The binder covers a surface of loops and neighbouring helices on a protein-tyrosine-phosphatase from an Acetobacteraceae bacterium, where aromatic side chains lie among charged ones. All structures and outcomes described here are computed rather than measured, and real binding may differ.

Target sequence: MTPSILFVCTGNICRSPLAEVAMRIEASKRGVTCDIDSAATGRWNLNEAPDCRAQNIIQKYHPEYLPYMQKLCSRQVSKQDFSRFTHIVALDQTHLNWLNKHKPLESKAKIISLLSYLPDIDEQEVPDPYFGSEKDFEYAWVLIEKACSKLATSVFRNKPLSSLQ

Starting minibinder, 80 residues: SLLEEKKAEAIAMAREVVKFKKENGDPIEPGPAGDELSRLQRKLLKLQEEFVEIGRKKGEDSKEFRDAKALSQKLHKLAN

The binder's second and third helices lie against target W44, Y130 and F131, while the loop before helix 2 reaches target R43, W98 and H102. Each trial mutates the template, meaning the best design so far, and is compared with it.

Trial 1 introduces Q41K/V52F/S72R, and predicted affinity turns out far lower. In the template, Q41 rests on target W44, while V52 and S72 meet target F131. The variant cannot be placed reliably, so crowding of F131 by the larger side chains is only a possible cause.

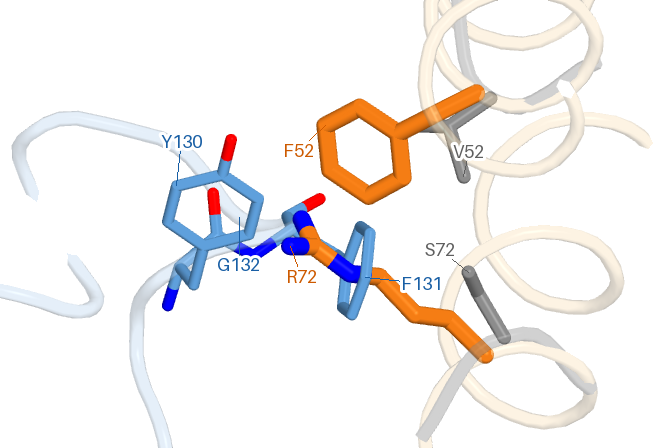
S72R and V52F are overlaid on the earlier pose near target Y130, F131 and G132, with old side chains gray, new ones orange and target residues blue. Dashes in these pictures mark polar contacts in a single prediction; the description keeps to bonds found in a majority of the models.

In trial 2, the modelled grip of the I28D/Q41F/Q48F/V52W variant loosens greatly. Loop residue I28 originally lies against target W98 and H102, a setting that probably suits aspartate poorly. The other mutations add bulk to helix 2 beside target W44 and F131, but no dependable complex emerges to separate these effects.

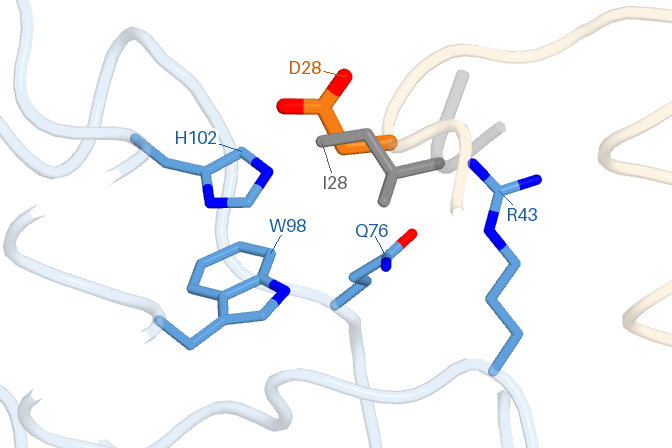
I28D is shown with target R43, Q76, W98 and H102.

The S38A/Q73N/K77R mutant of trial 3 should bind far more avidly, and becomes the template. In helix 2, A38 trades a hydrogen bond to target R43 for packing against R43 and W44. In helix 3, N73 gives up a hydrogen bond to the target D128 backbone, while R77 keeps the salt bridge to target E125 and adds D92. Arginine's broad charged group plausibly suits this acidic pair, although its contribution is not isolated.

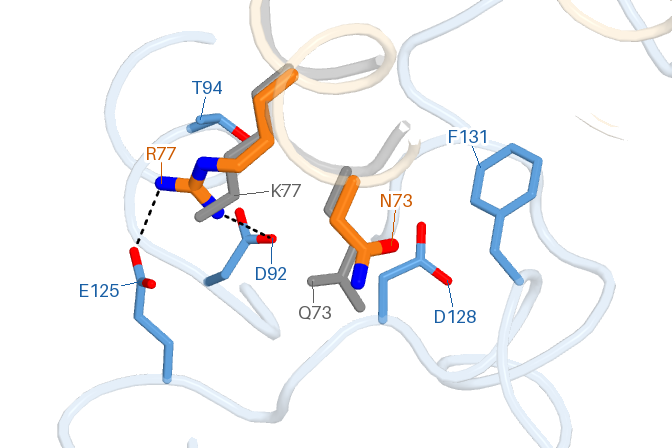
K77R and Q73N are shown with target D92, T94, E125, D128 and F131.

Computed affinity following I28Y/A38M/S72N/R77Q, in trial 4, is much lower. Y28 retains the loop's aromatic partners and N72 still meets target F131, but M38 loses target W44 and Q77 forms no salt bridge. Removing the charge beside target D92 and E125 is a likely contributor.

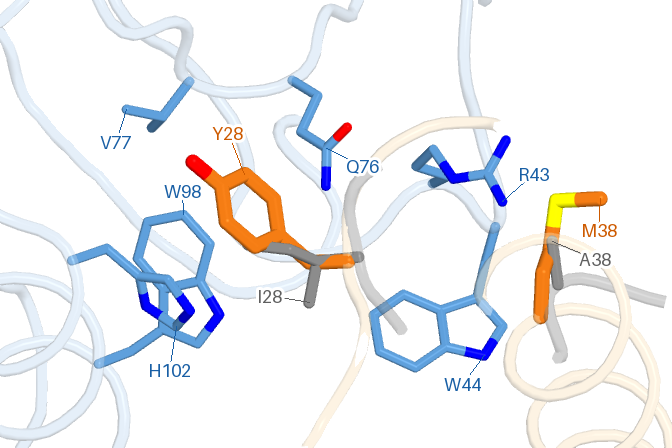
I28Y and A38M appear with target R43, W44, Q76, W98 and H102.

With A38Y/E60L/S72H in trial 5, the predicted grip loosens sharply. Y38 contacts target R43 and L46 but not W44, and binder I28 leaves target Q76, W98 and H102, suggesting that the tyrosine displaces the loop. H72 stays against target F131, and loop position 60 loses only a glancing contact with target S133.

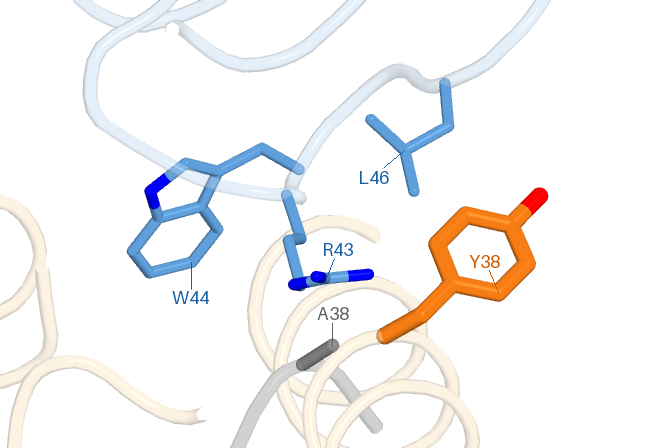
A38Y appears with target R43, W44 and L46.

The I28T/E29R/R56E mutant of trial 6 is expected to bind far less avidly. Threonine offers less hydrophobic surface to target W98 and H102, R29 brings positive charge near target R43 and K79, and E56 replaces a hydrogen-bond donor to the target G132 backbone. These explanations are tentative, since the variant's placement is uncertain.

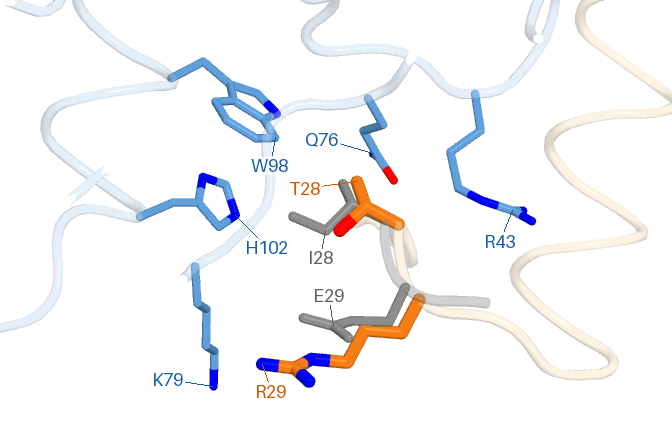
I28T and E29R are overlaid on the earlier pose near target R43, K79, W98 and H102.

Trial 7 makes Q48L/S72A, and predicted affinity turns out higher, so both mutations carry forward. These positions, on helices 2 and 3, contact target F131 before and after. The gain probably comes from giving its nonpolar ring hydrocarbon neighbours in place of an amide and a hydroxyl.

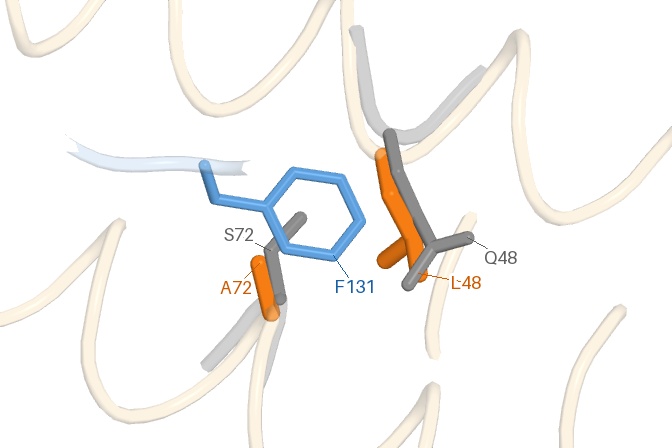
Q48L and S72A are shown beside target F131.

In trial 8, the computed grip of the R56K/A72Y variant loosens greatly. K56 loses the hydrogen bond to the target G132 backbone. Y72 keeps target F131 and bonds to D128, but binder D35 loses its salt bridge to target R43 and binder L45 leaves target Y130, as though the large ring shifts the helices.

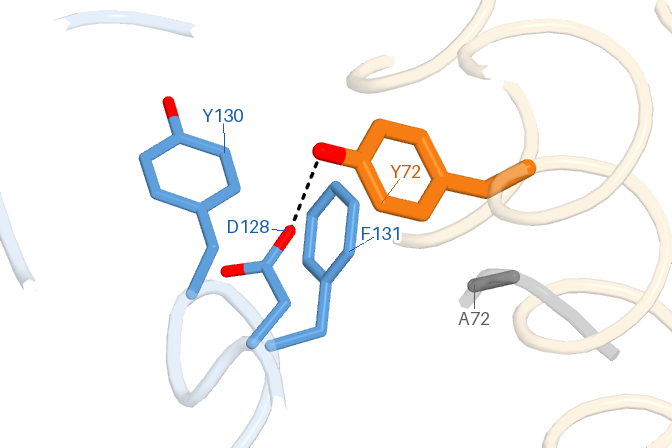
A72Y is shown with target D128, Y130 and F131.

The R42Q/E49I/A72Q mutant of trial 9 is predicted to bind much less avidly. It replaces the helix 2 side chains that hydrogen-bond to the target W44 backbone and to Y130, and puts a larger, polar residue beside target F131. Without a trustworthy binding geometry, the loss cannot be apportioned.

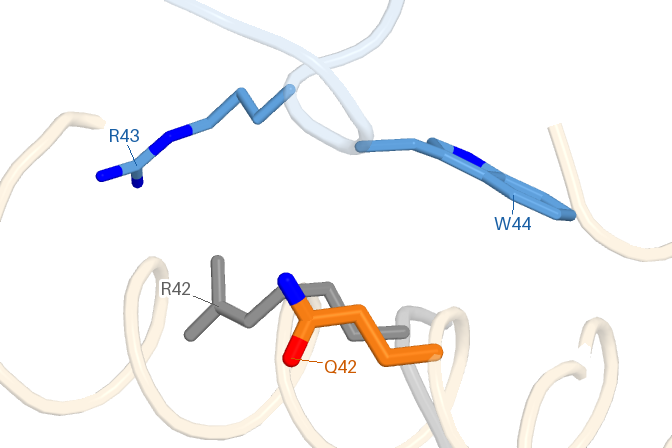
R42Q appears beside target R43 and W44.

Modelled affinity following E49G/R56I, in trial 10, is lower. G49 gives up both packing and hydrogen bonding with target Y130, while I56 no longer reaches target G132. Leaving the tyrosine less covered may be costly, and glycine also tends to destabilize helices.

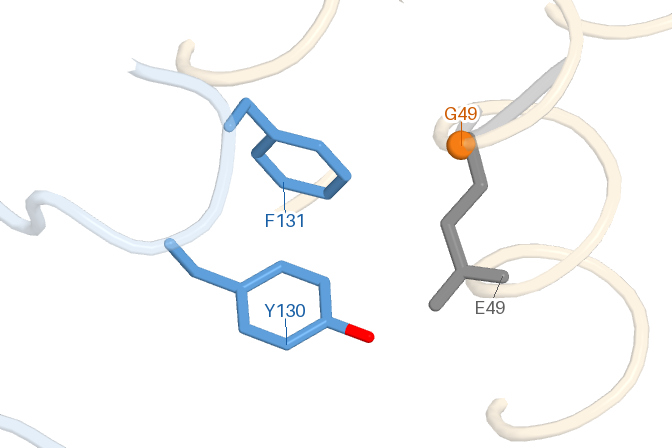
E49G appears beside target Y130 and F131.

With E29Q/R77H in trial 11, the expected grip loosens sharply. Position 29 only grazes target R43 in either form. H77 hydrogen-bonds to target T94 but lacks the salt bridge to E125, and binder F65 and K69 leave target G132. A mostly neutral histidine seems a poor substitute for arginine here.

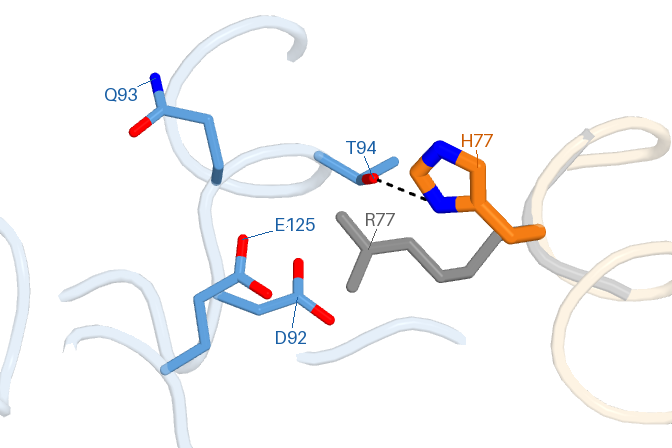
R77H is shown with target D92, Q93, T94 and E125.

The L45G/L48I/K69M/R77S mutant of trial 12 is expected to bind far less avidly. G45 removes a side chain spanning target W44, Y130 and F131, although I48 still meets F131. M69 and S77 forfeit salt bridges to target D136 and E125, respectively. A new bridge from binder R66 to target D136 apparently cannot compensate.

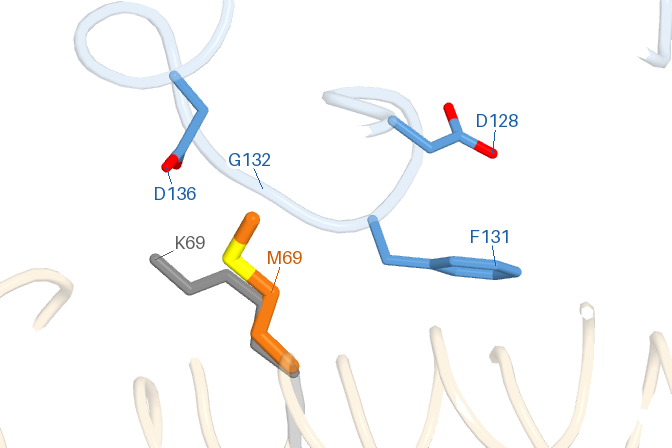
K69M is shown with target D128, F131, G132 and D136.

Trial 13 makes R56S/N80Q, and predicted affinity is essentially unchanged, so the template stays. S56 loses the bond to target G132 but also relieves a close approach of like charges with target R53. At the binder's terminus, Q80 gains hydrogen bonds to target T10 and T94 while leaving W44. These effects may cancel, or each may be small.

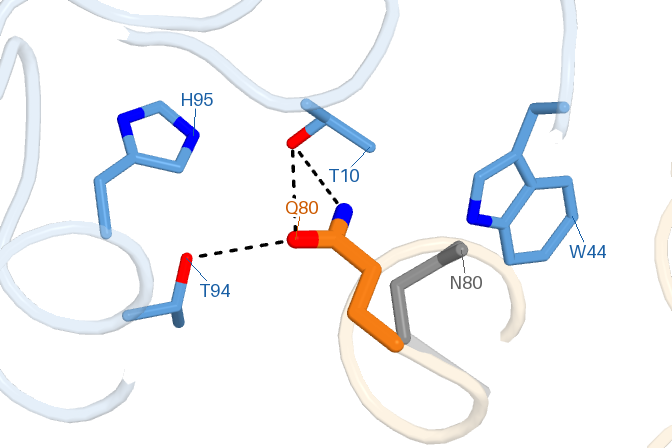
N80Q appears with target T10, W44, T94 and H95.

In trial 14, the modelled grip of the R42K/L45V/A72L/R77I variant loosens greatly. The mutations shorten side chains that rest on target W44, enlarge one beside target F131 and remove the charge facing target E125. Any of these could matter, as the variant has no reliable docked arrangement.

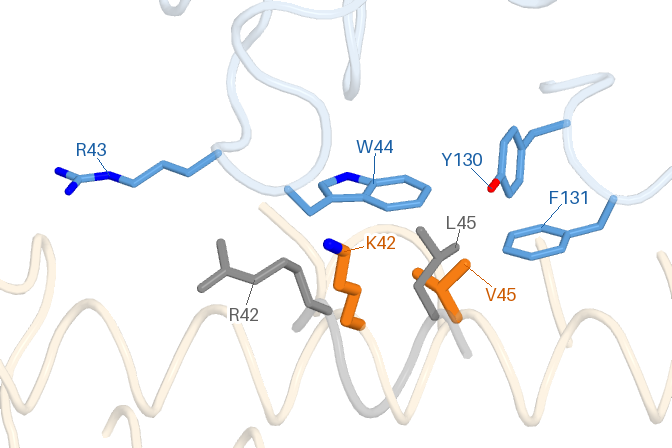
L45V and R42K appear with target R43, W44, Y130 and F131.

The F65H/N73Y mutant of trial 15 is predicted to bind less avidly. In helix 3, Y73 packs against target D128, which asparagine only brushes, but H65 loses target G132, as do binder R56 and K69. Releasing this stretch of target loop seems to outweigh the added packing.

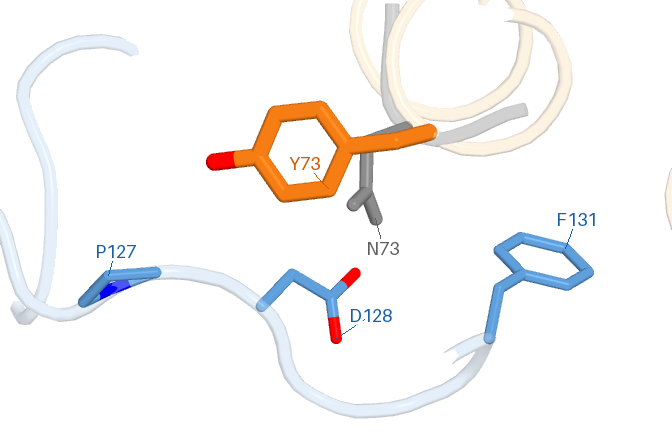
N73Y is shown with target P127, D128 and F131.

Computed affinity following M13E/L44Q/E49M/H76M, in trial 16, turns out higher, and the variant becomes the template. Binder Q44 gains a hydrogen bond to target W44, where leucine makes no lasting contact. M49 exchanges its hydrogen bond to target Y130 for packing across Y130 and F131, and M76 keeps histidine's partners, target W44 and F131. Flexible, nonpolar methionine plausibly fits these rings well, while E13, in helix 1, stays off the interface. Elsewhere, binder D26 gains target W98 and H102 and binder D35 loses its bridge to target R43, so no single change can take the credit.

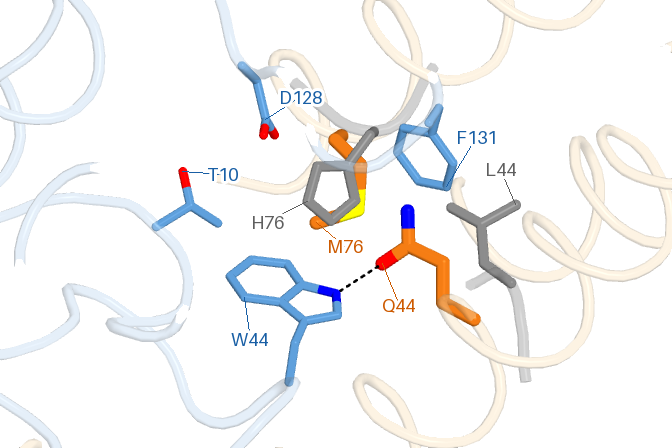
H76M and L44Q are shown with target T10, W44, D128 and F131.

This design is the best overall, and is predicted to bind far better than the start through a confidently modelled interface. It carries M13E/S38A/L44Q/Q48L/E49M/S72A/Q73N/H76M/K77R.

Final sequence: SLLEEKKAEAIAEAREVVKFKKENGDPIEPGPAGDELARLQRKQLKLLMEFVEIGRKKGEDSKEFRDAKALANKLMRLAN

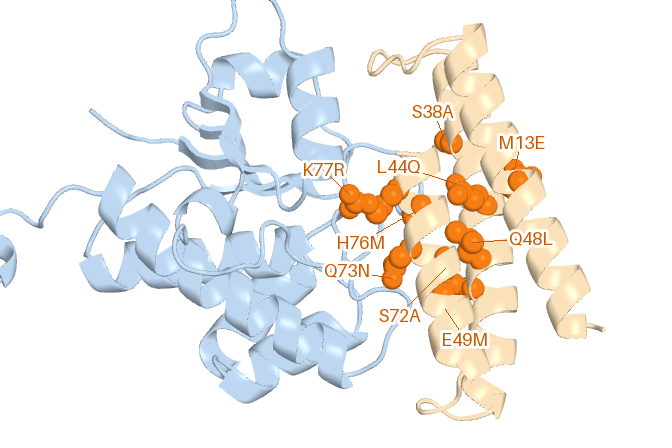
The whole final complex shows the target in pale blue and the binder in pale orange, with side chains that differ from the start as orange spheres.

The predictions favor a binder that surrounds target F131, and covers W44 and Y130, with nonpolar side chains: leucine at 45 and 48, methionine at 49 and 76, and valine at 52. Binder positions 38 and 72 appear to need small residues such as alanine. Around this centre, the favored design holds R77 against target D92 and E125, K69 against target D136, F65 on target G132 and I28 on target W98, with Q41 and Q44 hydrogen-bonding to the target's R43 and W44 loop. Because the mutations always come in groups, each preference is an inference. With that caution, the predictions argue against added bulk at 38, 52 or 72, shrinking L45, glycine at 49, replacing I28, and removing the positive charge at 77.